Client: The target is a RelE/ParE family toxin from a type II toxin-antitoxin system of Hyphomicrobiales: MRRVLLTAAAQADIEEALDWYKERAPAVVPRFREALQVAVARIAENSKQFPILSHQTRRVLLRRFPYIVIFRETRDRAYIVAVFHASRDIRKFH

The starting binder is this nanobody: QVQLVESGGGLVQAGGSLRLSCAASGSILSDYNTGWYRQAPGKQRELVAAILLFGVKSYADSVKGRFTLSRDNAKNTVYLQMNSLKPEDTAVYYCNVEKGRQYWGQGTQVTVSS

Where do they meet?

Consultant: At target strand residues R3 to L6 and R77, and along a helix carrying L36, Q37 and V40. The binder's CDR2 supplies hydrophobic L52, L53, F54 and V56, while its N33, Y37 and N96 hydrogen-bond to target R3, and its E98 and Q102 engage target R77. Numbering is sequential along each chain, without an antibody scheme. All structures here are computed, so every effect on binding is a prediction rather than a measurement.

Client: Take the start as the incumbent, the best design so far. What do the binder mutations A50→M and V56→N do?

Consultant: They are predicted to destabilize the complex severely. In CDR2, A50 grazes target M1, and V56 rests against target Q37, V40 and A41. The mutant has no reliable placement. Crowding at 50 or polarity at 56 could be responsible.

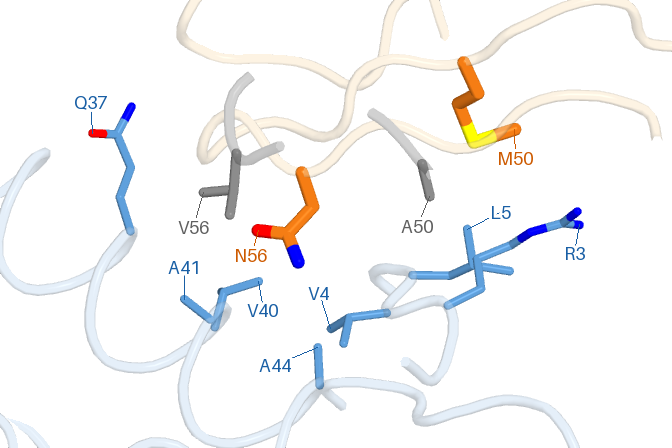
V56→N and A50→M near target R3, Q37, V40 and A41, with old side chains gray, new ones orange and target residues blue. Only one of the repeated predictions is pictured each time, with dashes for its possible hydrogen bonds; the discussion ignores those that don't recur across predictions.

Client: What about A50→L with L53→I?

Consultant: That pair is predicted to be very harmful. Binder L53 lies against target V4, L5, L6 and V40, bridging strand and helix. Isoleucine moves its branch point, while leucine adds bulk at 50. With no trustworthy mutant complex, I cannot separate their effects.

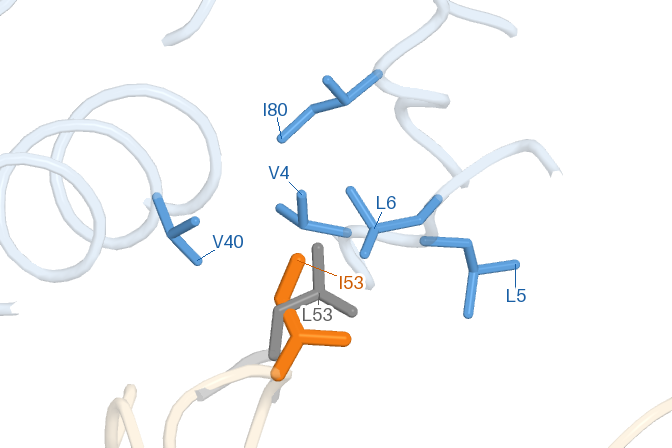
L53→I beside target V4, L5, L6 and V40.

Client: And F54→L alone?

Consultant: A large destabilization is predicted. Binder F54 covers target L36, Q37 and V40, and its backbone hydrogen-bonds to Q37. The mutant finds no convincing position, suggesting that this incumbent depends on the ring's broad surface.

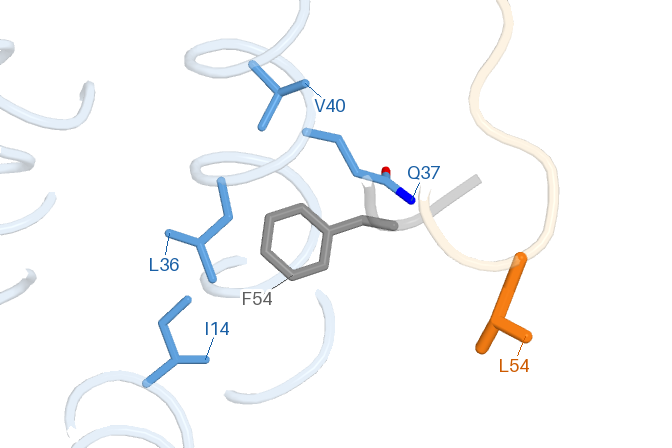
F54→L laid onto the incumbent's pose, with target L36, Q37 and V40.

Client: How does F54→M with E98→Q fare?

Consultant: It is predicted to be strongly harmful. Methionine replaces the ring on the target helix, and glutamine removes the charge that CDR3's E98 uses in a salt bridge to target R77. Either loss may matter, and the new contacts are uncertain.

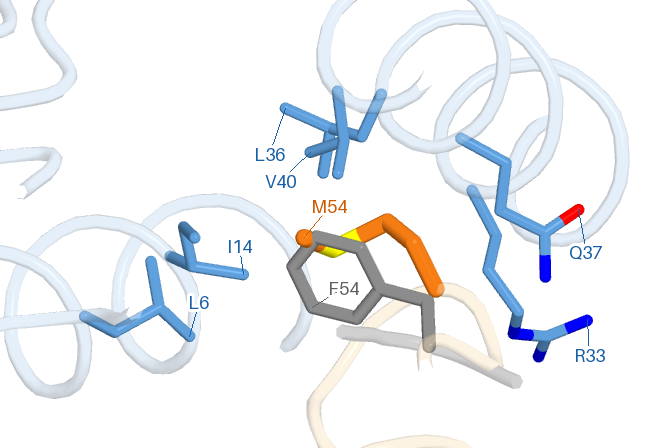
F54→M facing target L36, Q37 and V40.

Client: Suppose N33→R accompanies L53→I.

Consultant: The mutations are predicted to destabilize the complex greatly. Binder N33, in CDR1, touches target R3 and L5 and hydrogen-bonds to the backbone of target V4. Arginine there might repel R3, but the mutant cannot be placed reliably, and position 53 changes too.

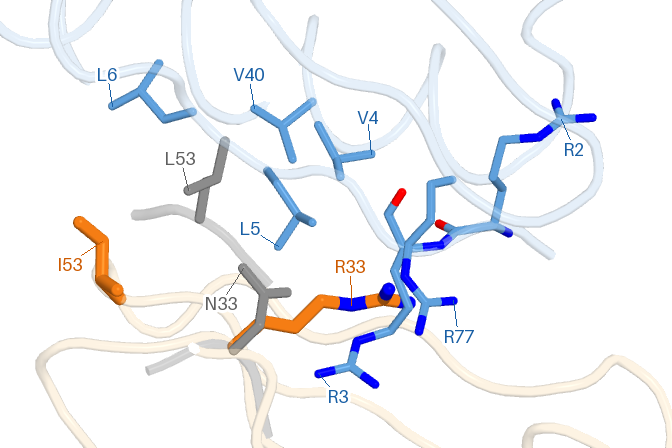
L53→I and N33→R laid onto the incumbent's pose, near target R3, L5 and V40.

Client: What happens with N33→E?

Consultant: It is predicted to stabilize the complex, and this mutant becomes the incumbent. Binder E33 keeps the backbone hydrogen bond to target R3 and the contact with L5. It gives up the bond to target V4 but forms a salt bridge with R3. Pairing those opposite charges probably explains the gain.

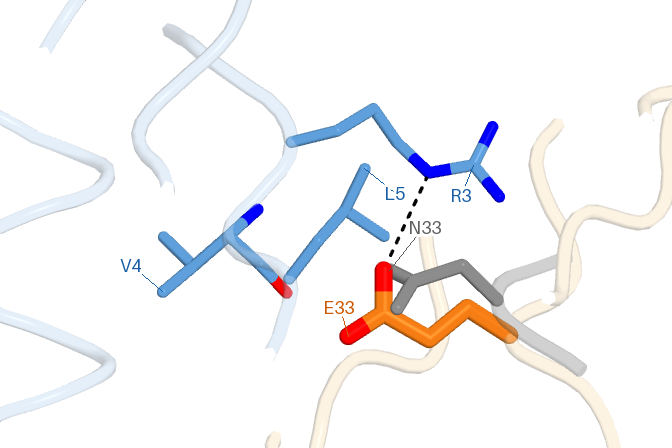
N33→E beside target R3, V4 and L5.

Client: How about F54→L, G55→D and Q102→E together?

Consultant: The combination is predicted to be helpful, and all three carry forward. In CDR3, E102 turns a hydrogen bond with target R77 into a salt bridge. Binder L54 lies against target L36 and Q37 and keeps the backbone bond, though it loses V40. Neither glycine nor aspartate at 55 makes a lasting contact. Since F54→L alone is predicted to hurt the starting design, the added acids, including E33, may compensate for it.

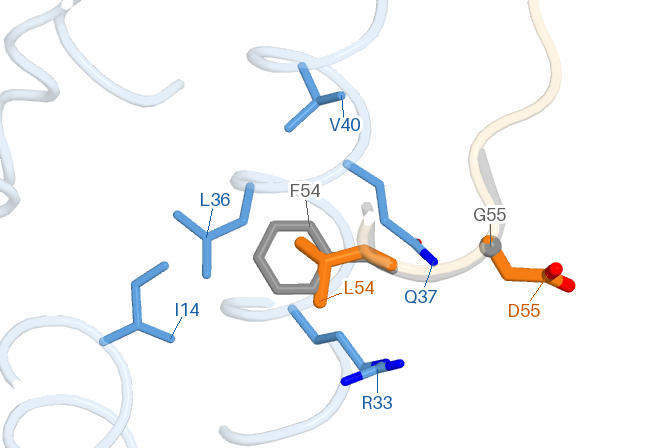
F54→L and G55→D with target L36, Q37 and V40.

Client: What of E33→R with Y59→H?

Consultant: Severe destabilization is predicted. Binder Y59 only brushes target M1, whereas E33 pairs with target R3. The mutant has no dependable pose. Turning attraction into repulsion at 33 seems the likelier cause, although histidine may contribute.

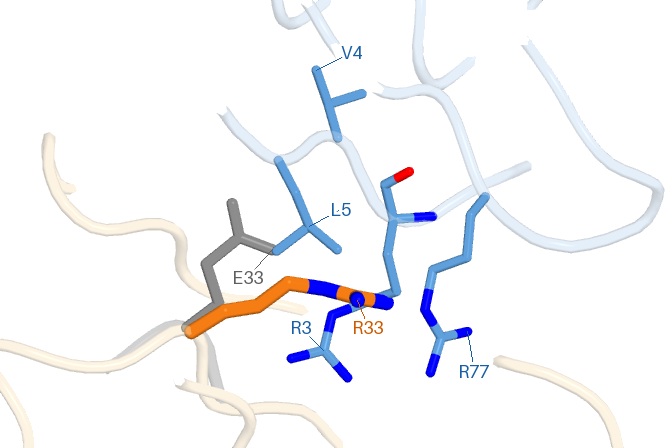
E33→R laid onto the incumbent's pose, near target R3, L5 and R77.

Client: And E98→W with E102→R?

Consultant: These are predicted to be very harmful. In the incumbent, E98 forms salt bridges with target R3 and R77, and E102 also pairs with R77. The mutant loses both acids and gains bulk and positive charge near those arginines, plausibly why no credible complex emerges.

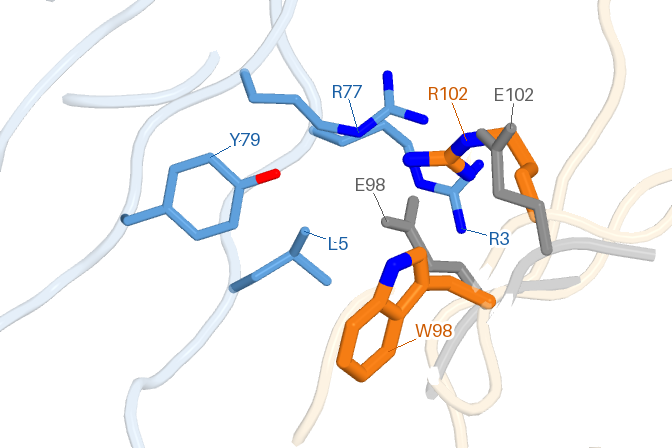
E98→W and E102→R laid onto the incumbent's pose, with target R3, L5 and R77.

Client: What do E33→V and E98→Q give?

Consultant: They are predicted to destabilize the complex sharply. Both binder glutamates pair with target R3 and touch L5. Their neutral replacements cannot form salt bridges, and the mutant's position is unresolved. Removing charge may be damaging even without reversing it.

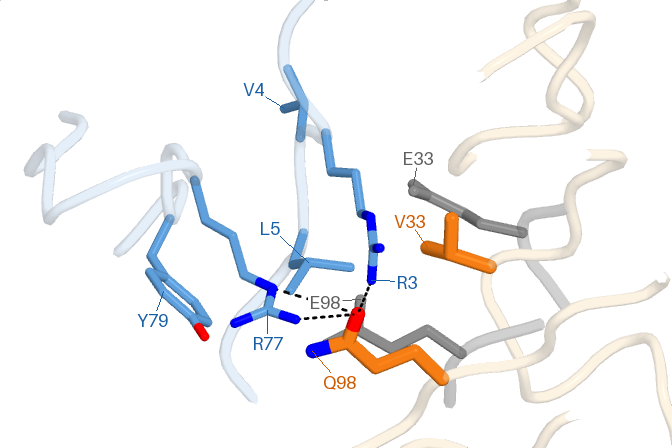
E98→Q and E33→V around target R3, L5 and R77.

Client: What about S58→A?

Consultant: It is predicted to be harmless but no real gain, so the incumbent stays. Binder S58, in CDR2, rests on target M1, while alanine just skims M1 and A44. The hydroxyl appears dispensable.

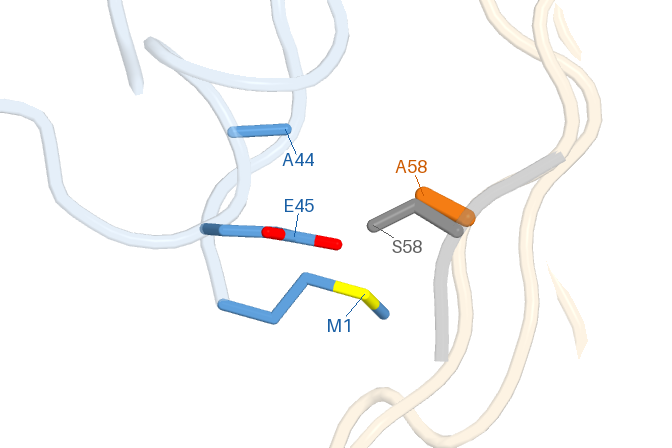
S58→A near target M1, A44 and E45.

Client: Consider L52→F with N96→H.

Consultant: That mutant is predicted to form a far less stable complex. Binder L52 fits against target R3 and V40, and CDR3's N96 hydrogen-bonds to the same arginine. Two larger rings might crowd R3, though there is no reliable geometry to confirm it.

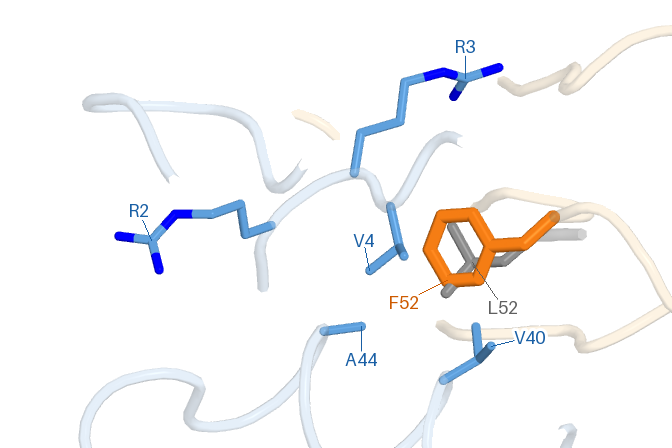
L52→F among target R3, V4 and V40.

Client: And L54→P with Y59→R?

Consultant: The predicted effect is strongly harmful. Binder L54 touches the target helix and bonds to Q37 through its backbone. Proline restricts the backbone and lacks an amide hydrogen, so it could distort CDR2. Arginine at 59, near target M1, may also matter, and the mutant's placement is unclear.

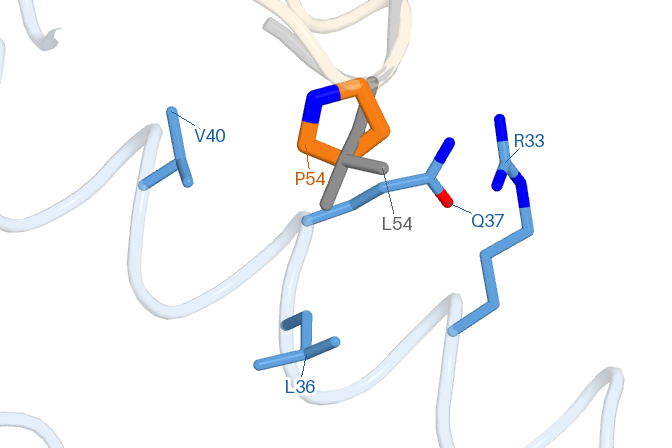
L54→P laid onto the incumbent's pose, beside target L36, Q37 and V40.

Client: What does L54→V do?

Consultant: It is predicted to destabilize the complex. The binder shifts, with V54 leaving target L36 and Q37 for L6, Q11 and I14, and making a backbone bond to target R33. Binder E33, L52 and L53 gain contacts at target L6 or Q11, but E33's salt bridge and L52's packing with target R3 disappear, as does L53's contact with target V4. The shorter side chain apparently fails to hold the original arrangement.

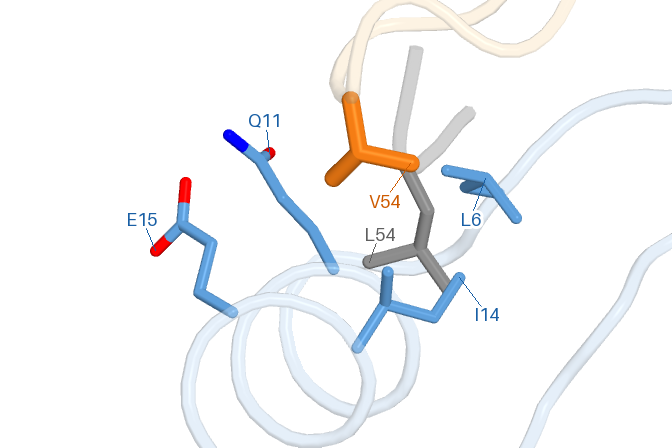
L54→V with the old binder laid onto the new pose, near target L6, Q11 and I14.

Client: How do E33→L and S58→D fare?

Consultant: They are predicted to be highly harmful. Leucine cannot keep the salt bridge to target R3, and aspartate puts a charge where serine touches target M1. No clear pose results. I suspect the lost bridge, but neither mutation is isolated.

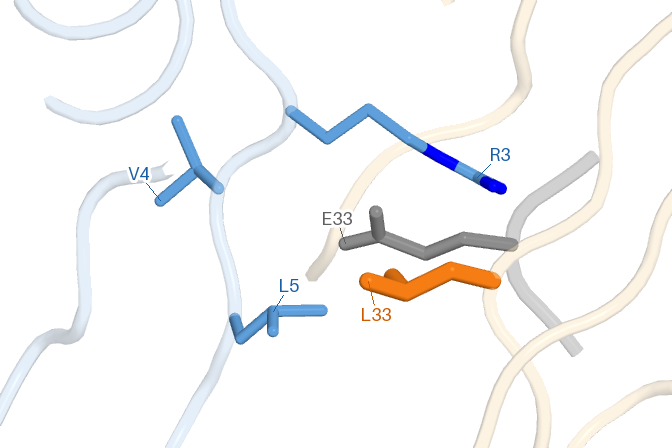
E33→L next to target R3, V4 and L5.

Client: What about D31→E with L53→I?

Consultant: Together they are predicted to stabilize the complex, giving a new incumbent. Binder I53 retains target V4, L6 and V40 but drops L5, and binder S58 loses its packing against target M1. Position 31, in CDR1, has no persistent contact before or after. These contacts do not explain the gain. Isoleucine is evidently acceptable here, which casts suspicion on its earlier partners, A50→L and N33→R.

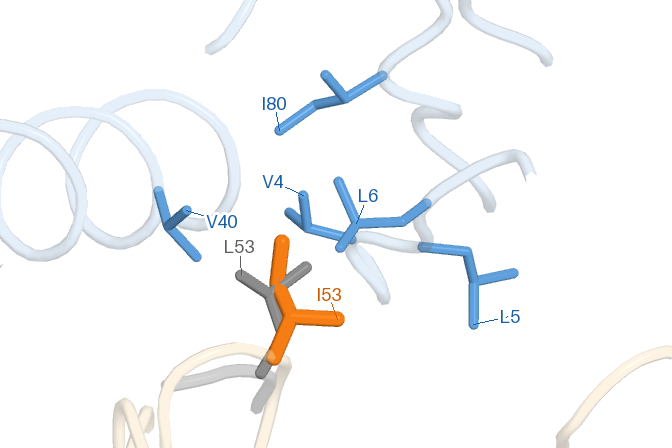
L53→I with target V4, L5, L6 and V40.

Client: Take L52→N, I53→T and Y59→I.

Consultant: A major destabilization is predicted. Binder L52 and I53 both cover target V4 and V40, while Y59 hardly reaches target M1. Polar side chains at 52 and 53 probably suit that greasy patch poorly, though the triple mutant yields no dependable structure.

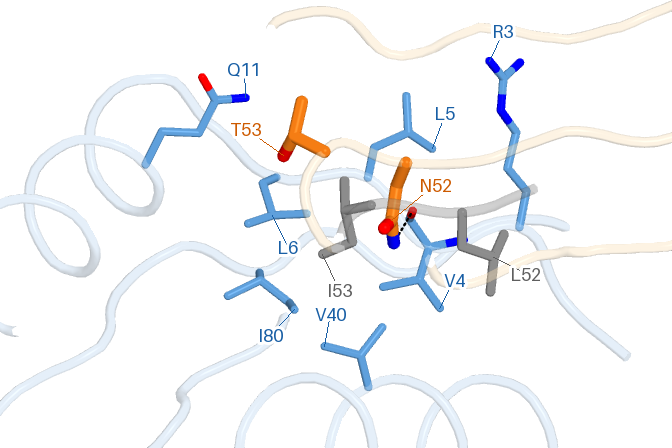
L52→N and I53→T facing target R3, V4, L6 and V40.

Client: And S30→R?

Consultant: It is predicted to be essentially neutral, and the incumbent stands. Neither residue at this CDR1 position contacts the target consistently, so positive charge seems tolerable away from the interface.

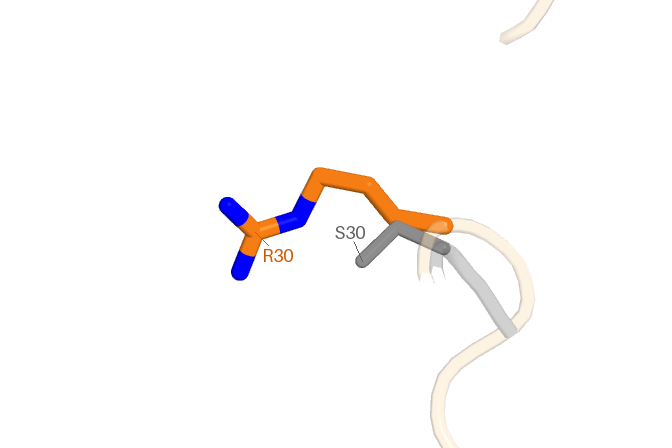
S30→R, with no target residue close enough to draw.

Client: What does E33→D change?

Consultant: It is predicted to be harmful. Binder D33 keeps the backbone bond and salt bridge to target R3 and still touches L5, but binder E98 loses its own bridge to R3. Aspartate is one methylene shorter, and may hold the arginine where the two acids cannot share it.

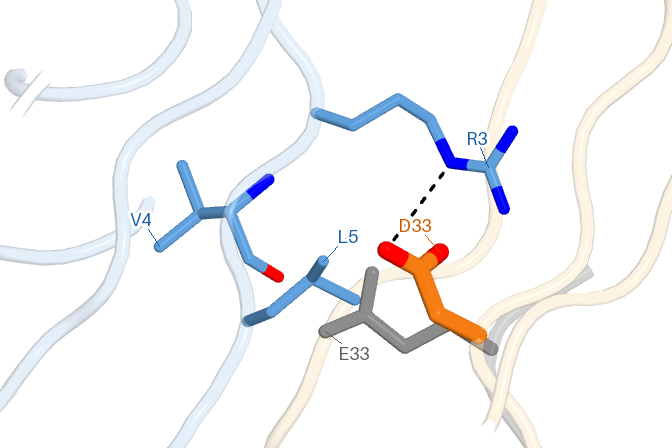
E33→D beside target R3, V4 and L5.

Client: Which design comes out best overall?

Consultant: The incumbent carrying D31→E, N33→E, L53→I, F54→L, G55→D and Q102→E: QVQLVESGGGLVQAGGSLRLSCAASGSILSEYETGWYRQAPGKQRELVAAILILDVKSYADSVKGRFTLSRDNAKNTVYLQMNSLKPEDTAVYYCNVEKGREYWGQGTQVTVSS

It is predicted to form a far more stable complex than the start, with moderate confidence in the modelled interface.

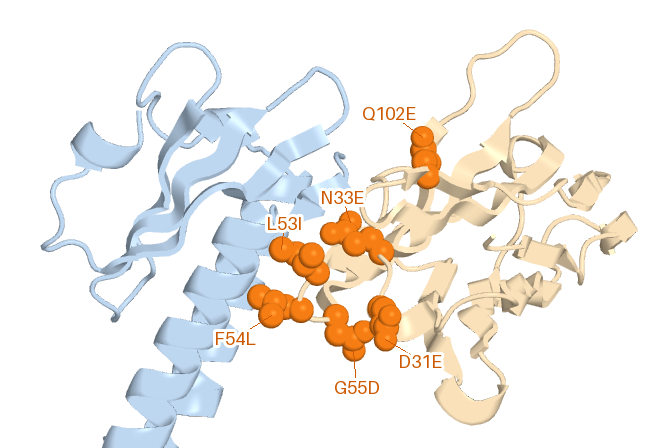
The final complex, with the target pale blue, the binder pale orange and side chains that differ from the start as orange spheres.

Client: So what does this target want from a binder?

Consultant: The predictions favor acids around target R3 and R77. Binder E33 and E98 share R3, supported by hydrogen bonds from binder Y37 and N96, while E98 and E102 share R77. Reach seems to count too, since glutamate outdoes aspartate at 33.

They also favor hydrophobic side chains at binder 52, 53, 54 and 56, covering target V4, L6, L36 and V40, with leucine at 54 succeeding only alongside added acids. From the framework, L47 rests on target M1 and R3, and K64 pairs with target E45, though neither is varied here.

They argue against valine at binder 54 and, less directly because the mutations come in groups, against removing or reversing the interface acids, polar residues in the hydrophobic patch, proline at 54, and extra bulk at 50, 52 or 96.